The target is the HI1506-related protein from Pseudomonadota.

Target sequence: MATTLKIKGLRIVSRKEGFRRAGRAFGAEPVEIPLSDLKKAEIEALKDEPMLVVTETEIEPLKAAEPTKAG

Starting antibody Fv, numbered sequentially along each chain: VH: EVKLVESGGGLVQPGGSLKLSCAASGITYEVRSSSWVRQTPEKRLEWVAYISDDSSYIYYPDTVKGRFTISRDNAKNSLYLQMSSLRSEDTAMYYCARLLITDEPGLKTIVWGAGTTVTVSS VL: DIQMTQSPSSLSASLGGKVTITCKASQDIDDNLAWYQHKPGKGPRLLIQYADILQPDIPSRFTGSGSGRDYSFSISNLEPEDIAIYYCLQDESPPTFGGGTQLEIK

Modelled complex:
Amino acid sequence: MATTLKIKGLRIVSRKEGFRRAGRAFGAEPVEIPLSDLKKAEIEALKDEPMLVVTETEIEPLKAAEPTKAG
Amino acid sequence: EVKLVESGGGLVQPGGSLKLSCAASGITYEVRSSSWVRQTPEKRLEWVAYISDDSSYIYYPDTVKGRFTISRDNAKNSLYLQMSSLRSEDTAMYYCARLLITDEPGLKTIVWGAGTTVTVSS
Amino acid sequence: DIQMTQSPSSLSASLGGKVTITCKASQDIDDNLAWYQHKPGKGPRLLIQYADILQPDIPSRFTGSGSGRDYSFSISNLEPEDIAIYYCLQDESPPTFGGGTQLEIK
Repeated sequence: MATTLKIKGLRIVSRKEGFRRAGRAFGAEPVEIPLSDLKKAEIEALKDEPMLVVTETEIEPLKAAEPTKAG
Repeated sequence: EVKLVESGGGLVQPGGSLKLSCAASGITYEVRSSSWVRQTPEKRLEWVAYISDDSSYIYYPDTVKGRFTISRDNAKNSLYLQMSSLRSEDTAMYYCARLLITDEPGLKTIVWGAGTTVTVSS
Repeated sequence: DIQMTQSPSSLSASLGGKVTITCKASQDIDDNLAWYQHKPGKGPRLLIQYADILQPDIPSRFTGSGSGRDYSFSISNLEPEDIAIYYCLQDESPPTFGGGTQLEIK
């Protein structure tokens, strides 16, 4: 049974649609990436990138397995 | 405006040590990551050390790993490079480079110093 | 590490002319490429970021282009102050420079 543990991640929005960094594309729609999915060098590259708005966040990874209103 | 001044270079024998410093003036923005970059006599530029804003992530290429130590003092806006076990191939002009967080969205603002010379020779 | 192959290693051109320098990356770098100018006694100067974005206060006679693995940098209307070494830099992790191009003006 999954716990309600949250994991640390990054919430990323790009000032330019389709902007690529660390092997990923970003845009106006926020993307949340667990820190465990990123190498430390990639985390710093994302944080150093002025095209990106990067916020540290907590991610609830098991919420995607639950029914949602917006589906 | 913002100026970075490196110091601590000089002539040293192989196996010796030097500590480079990078002092900043005119800083009105937060300094984020910082680096040391060297230009060899062959005019190659090489990134030799990187440190994140809180020093939690540090990177060295294999050519200097174990011999160089980057550090920073955020209260003094200063950056350092401790070099040990120096070799003739470490002879270069050493530059500090510091990333600033400014009001200009989408632009990477990097400030560079004018460099300090390290010569490793018998 | 991503290798950057920069060409030519040196070149000579006339005042008012145009030169072009190329860099080829060992893998796709998604336009994360910068161009730097370096003169003796000074720190490197960032000219172009993201392959084609001119930095503030840099004259428009400097231009960049390219995508994927293949990038070009041009200087038109050459002036004596353009004598320098020019470098490309890929800004993926870790950053790596091209070998440099010495520009002379005859």

All structures and all gains or losses in binding described here are computed predictions, with no measurement to confirm them.

The first mutant, heavy S33->Y/heavy K108->T, is strongly disfavored by the calculation relative to the starting design, which serves as the template until a mutant improves on it. Heavy S33 in CDR-H1 hydrogen-bonds to target D48, while heavy K108 in CDR-H3 rests on target P50, near the like charge of R21. The mutant cannot be placed reliably on the target, and this pairing does not separate the effects of its changes.

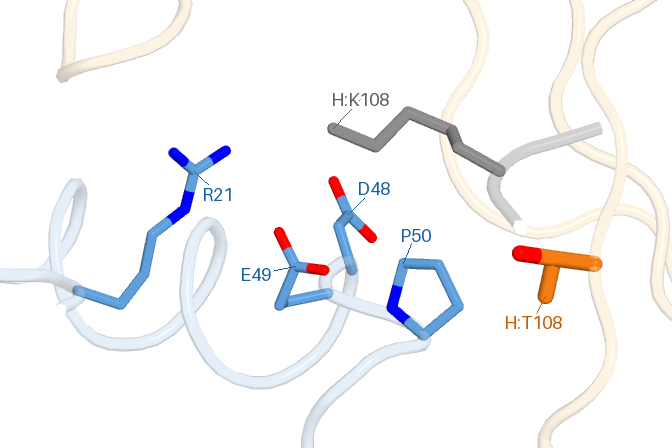
Heavy K108->T is overlaid on the template's pose, with the old side chain gray, the new one orange, and target R21, D48, E49 and P50 blue. In every panel, a dashed line is a polar contact in that particular model; the text follows the consensus of the predictions, so the two can differ.

Light S93->N leaves predicted binding about the same. Serine and asparagine at this CDR-L3 position both only graze target A41, so the larger amide finds no new partner. Elsewhere, heavy Y50 loses its contact with target E44 at no evident cost.

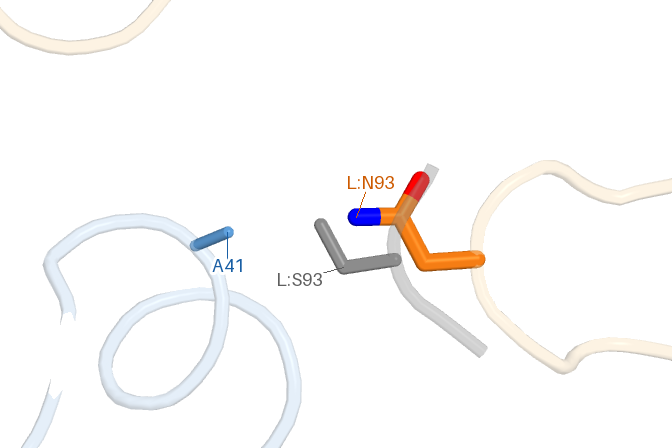
Light S93->N is shown beside target A41.

The calculation is indifferent to heavy E104->L. Neither residue at this CDR-H3 position keeps in contact with the target, which probably explains why a charge can be traded for a hydrocarbon side chain.

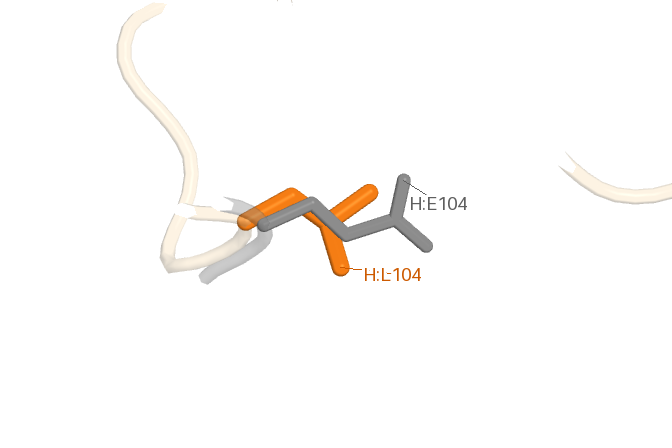
Heavy E104->L is shown with no target residue near enough to draw.

Light Q55->H/light E92->D is neither favored nor disfavored. Light position 55 in CDR-L2 makes no lasting contact before or after. In CDR-L3, light E92 brushes target R21 and A22, and the shorter aspartate, which keeps the charge, brushes only R21.

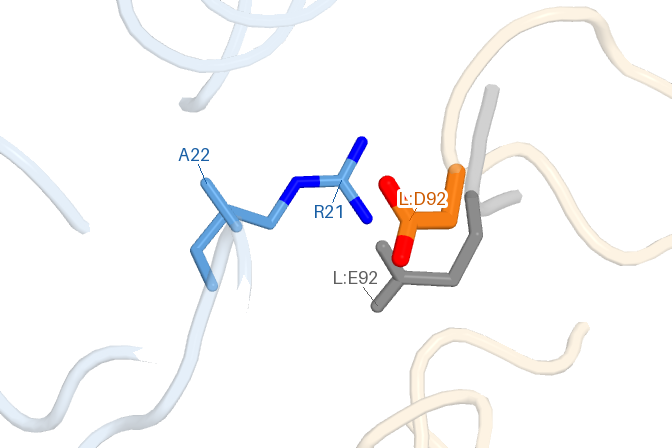
Light E92->D appears with target R21 and A22.

With heavy L99->R, predicted binding is essentially unchanged. The CDR-H3 leucine lies against target D48; arginine keeps that contact and adds a salt bridge, while heavy Y50 gains a hydrogen bond to target E44. The cost of stripping water from the charged groups may cancel these gains. The template keeps its leucine.

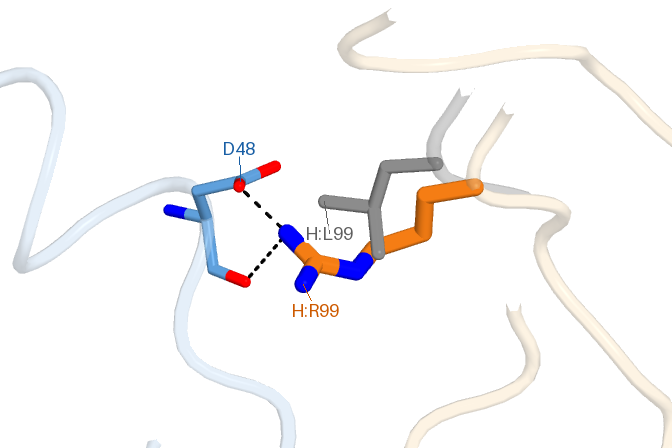
Heavy L99->R is drawn next to target D48.

Heavy Y57->D/light E92->Y is predicted to bind far more weakly. The ring of heavy Y57 in CDR-H2 covers K40, A41 and E44 on a target helix, whereas light E92 only skims target R21 and A22. No dependable model of the mutant complex emerges. Replacing the ring with an acid beside target E44 is a plausible cause, but the light change may also contribute.

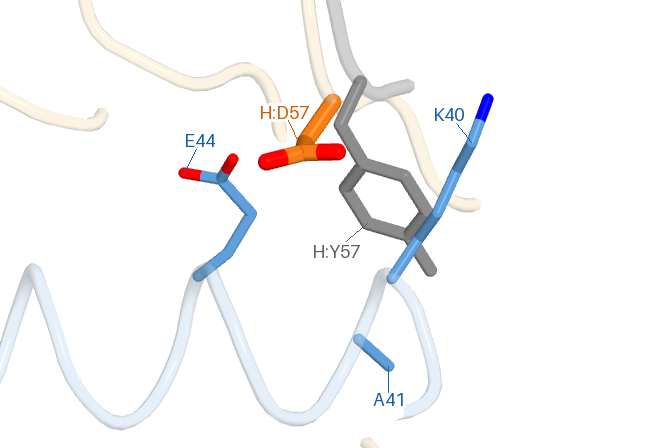
Heavy Y57->D is overlaid on the template's pose beside target K40, A41 and E44.

Heavy S33->Y, made alone, is strongly disfavored. The serine's hydroxyl bonds to target D48, and with tyrosine in its place the antibody has no well-defined position on the target. Tyrosine also carries a hydroxyl, but at the end of a bulky ring that probably does not fit. This change would be enough to account for the first mutant's result, leaving the effect of heavy K108->T unknown.

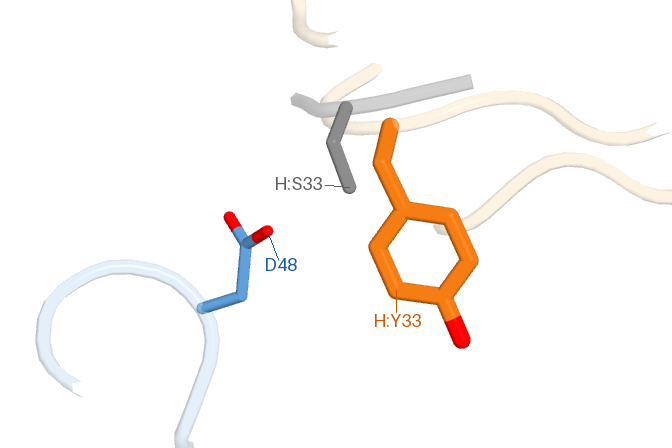
Heavy S33->Y is shown with target D48.

The calculation favors heavy L107->I/light D30->Y, which becomes the template. Either residue at heavy position 107 in CDR-H3 makes only glancing contact with target P50. In CDR-L1, light Y30 gives up the aspartate's salt bridge to target R20 but still lies against that arginine. Light N32 gains a hydrogen bond to the backbone of target R20, and heavy Y50 slips off target E44. An aromatic ring suits arginine's flat guanidinium group and aliphatic stem, although neither change is tested alone and so neither can take the credit.

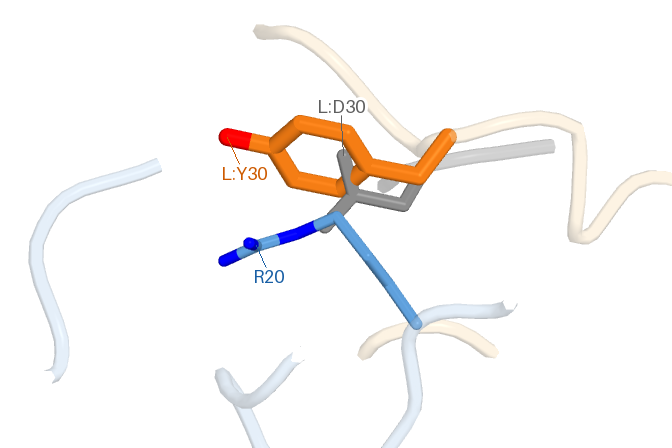
Light D30->Y is drawn beside target R20.

Heavy Y50->E makes little difference to predicted binding and is not kept. This CDR-H2 tyrosine hydrogen-bonds to target D48, and glutamate replaces the bond with a close approach of like charges. A penalty would be expected, and the contacts do not explain its absence.

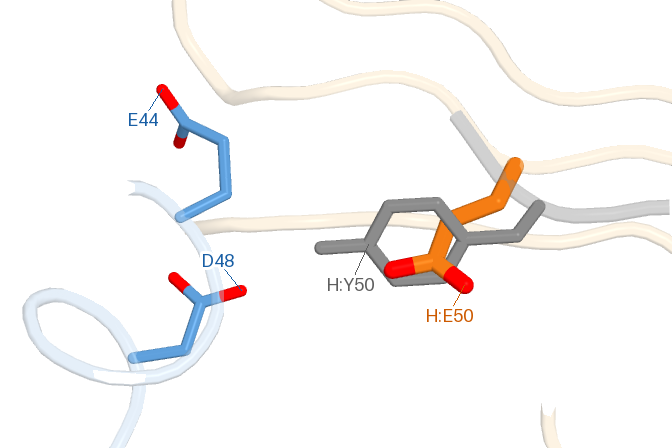
Heavy Y50->E appears with target E44 and D48.

Heavy P105->Y is predicted to bind more tightly and is carried into the template. The CDR-H3 proline sits against target R15, which the tyrosine hardly reaches, and heavy G106 loses its backbone hydrogen bond with target P50. In exchange, heavy K108 leaves the like charge of target R21 and hydrogen-bonds to the backbone of target K47 and E49, while heavy Y50 returns to target E44. The benefit seems indirect: removing proline's constraint may let the loop present its lysine to backbone carbonyls at the end of the target helix.

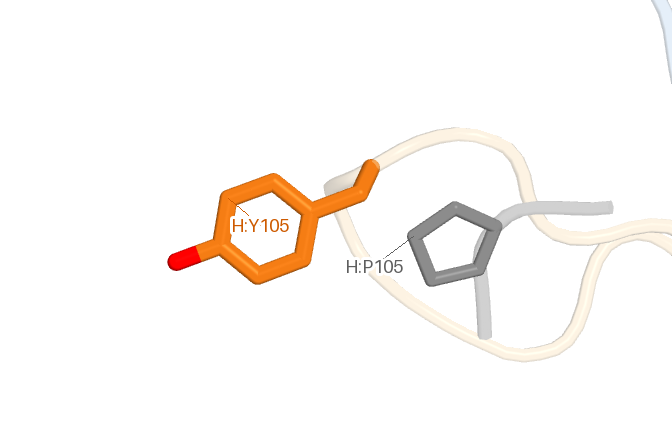
Heavy P105->Y is shown with the old binder overlaid on the new pose and no target residue near enough to draw.

Much weaker binding is predicted for heavy Y50->H/heavy L99->V. Histidine stays against target E44 and hydrogen-bonds to it, but the tyrosine's bond to target D48 is gone, and valine scarcely reaches D48, where leucine made close contact. Heavy S52 and the like-charged heavy D53 part from target E44, and light Y50 loses a hydrogen bond to the backbone of target M51. Each position tolerated a different change in an earlier template, so loosening both contacts with target D48 at once may be the problem, though either substitution could be responsible.

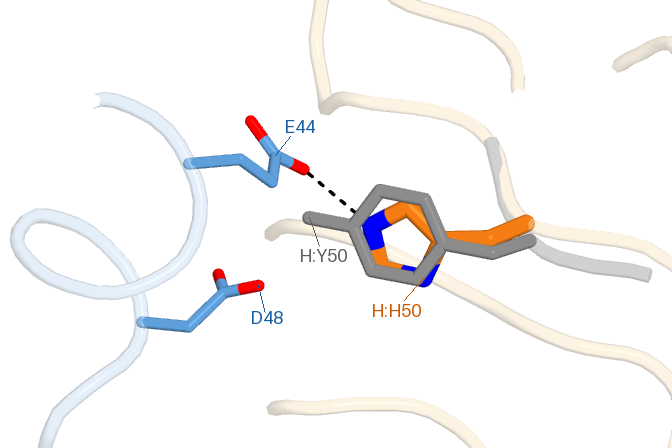
Heavy Y50->H is drawn with target E44 and D48.

Heavy S33->Y/heavy G106->R is disfavored by a wide margin. In the template, heavy S33 still bonds to target D48, and heavy G106 in CDR-H3 just grazes target R15. The mutant yields no trustworthy bound structure. Since the tyrosine did the same by itself, little can be learned about the arginine.

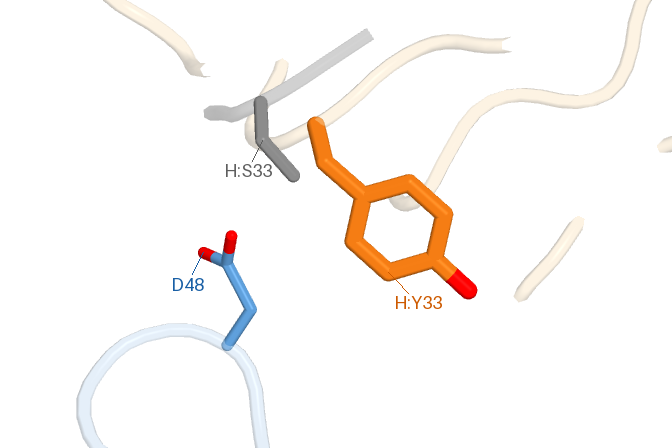
Heavy S33->Y appears beside target D48.

Light E92->S is predicted to bind more weakly. This glutamate, marginal in the starting design, forms a salt bridge with target R21 in the present template. Serine is short and neutral and makes only faint contact with that arginine, so the lost charge pair is the likely cause. A position's importance can shift as the interface around it changes.

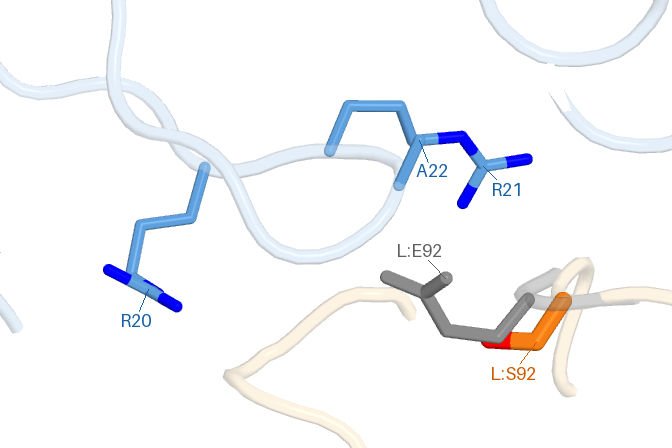
Light E92->S is shown with target R20, R21 and A22.

The calculation strongly disfavors light Y50->L. This CDR-L2 tyrosine nestles against target F19, E49 and M51, and hydrogen-bonds to E49 and to the backbone of M51. Leucine retains the nonpolar contacts with F19 and M51 but loses E49 and the hydrogen bonds. The site apparently calls for a ring and a polar tip, which leucine lacks.

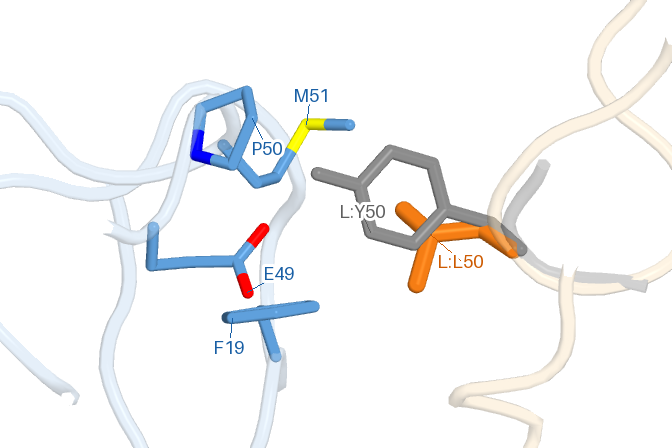
Light Y50->L is drawn among target F19, E49, P50 and M51.

For heavy Y57->I, predicted binding falls sharply. Isoleucine touches target A41 and E44 but misses K40, which the tyrosine also covers. The interface rearranges: heavy R32 forms salt bridges with target E44 and D48, as does heavy D54 with target K40, while heavy Y50 loses its hold on target E44 and D48 and light D91 loses its salt bridge to target R21. The broad ring probably helps to seat the whole antibody, and the new charge pairs do not compensate.

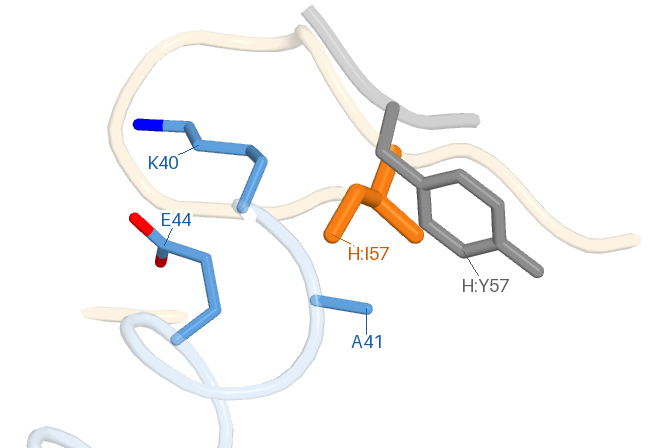
Heavy Y57->I is shown by target K40, A41 and E44, with the old binder overlaid on the new pose.

Light N32->L is favored by the calculation and joins the template. The CDR-L1 asparagine hydrogen-bonds to the backbone of target R20 and leans on R21. Leucine forgoes the bond, keeps the contact with target R21 and also reaches F19. Covering that phenyl ring and the arginine's stem with a nonpolar side chain is presumably worth more than a hydrogen bond that water could also supply.

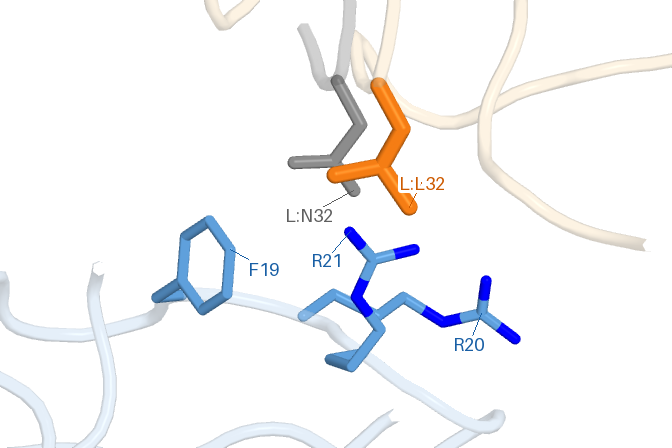
Light N32->L appears with target F19, R20 and R21.

Light I53->E has no appreciable effect on the prediction and is not retained. The CDR-L2 isoleucine makes no persistent contact, and glutamate merely brushes target M51, as befits a position on the rim of the interface.

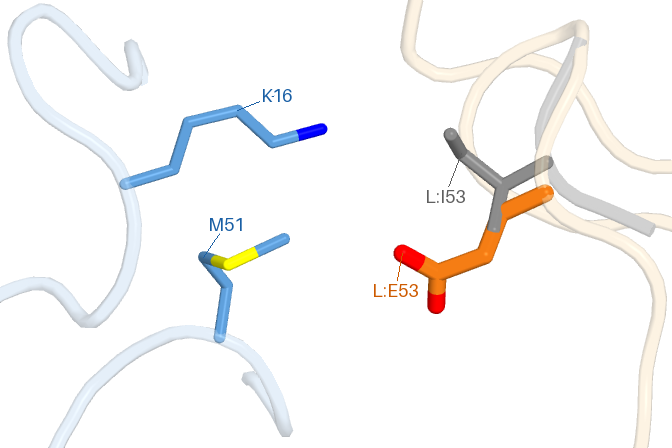
Light I53->E is drawn with target K16 and M51.

Light Y30->W is predicted to bind about as well as the template, so tyrosine stays. Both rings lie against target R20, and the larger indole finds no additional partner. Either aromatic face appears to serve.

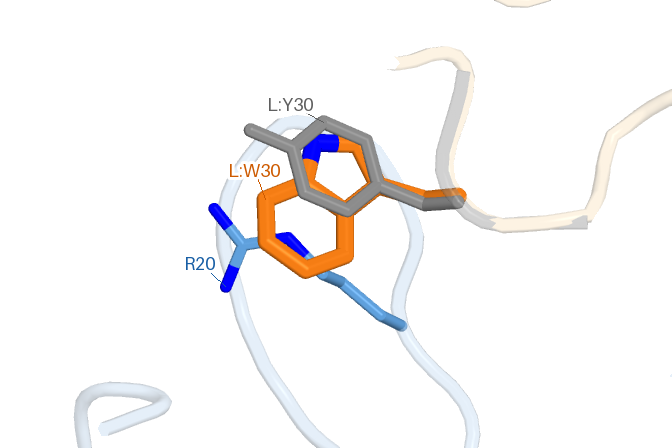
Light Y30->W is shown next to target R20.

The best design overall carries heavy P105->Y/heavy L107->I/light D30->Y/light N32->L. It is predicted to bind far more tightly than the starting design, with moderate confidence in the modelled interface.

Final sequence: VH: EVKLVESGGGLVQPGGSLKLSCAASGITYEVRSSSWVRQTPEKRLEWVAYISDDSSYIYYPDTVKGRFTISRDNAKNSLYLQMSSLRSEDTAMYYCARLLITDEYGIKTIVWGAGTTVTVSS VL: DIQMTQSPSSLSASLGGKVTITCKASQDIYDLLAWYQHKPGKGPRLLIQYADILQPDIPSRFTGSGSGRDYSFSISNLEPEDIAIYYCLQDESPPTFGGGTQLEIK

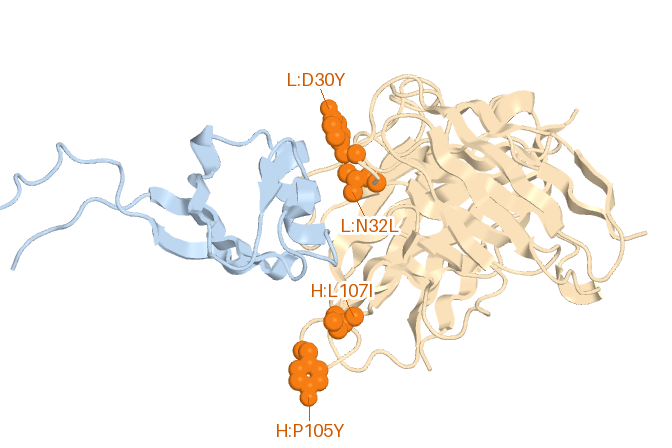
The whole final complex is shown with the target pale blue, the binder pale orange and the side chains that differ from the start as orange spheres.

Along the target's helical stretch from K40 to D48, the predictions favor a broad aromatic ring at heavy 57 and a small hydrogen-bond donor at heavy 33, facing target D48. Heavy Y50 and L99 complete the surroundings of that aspartate; each tolerates a substitution, but histidine and valine together are strongly disfavored. In CDR-H3, tyrosine is preferred to proline at heavy 105, apparently because heavy K108 can then reach the target backbone, at K47, E49 and L52 in the final model.

Around target F19, R20, R21 and M51, the predictions favor tyrosine at light 50 for both its ring and its hydroxyl, and a nonpolar leucine at light 32. An aromatic residue at light 30, introduced together with heavy I107, suits target R20. The acids at light 91 and 92 are best kept, and in the final model they pair with target R21 and R20 respectively. The changes to avoid are bulk at heavy 33, aliphatic replacements for heavy Y57 or light Y50, and loss of the charge at light 92. Changes at the rim offer little, and an added salt bridge does not by itself bring tighter predicted binding.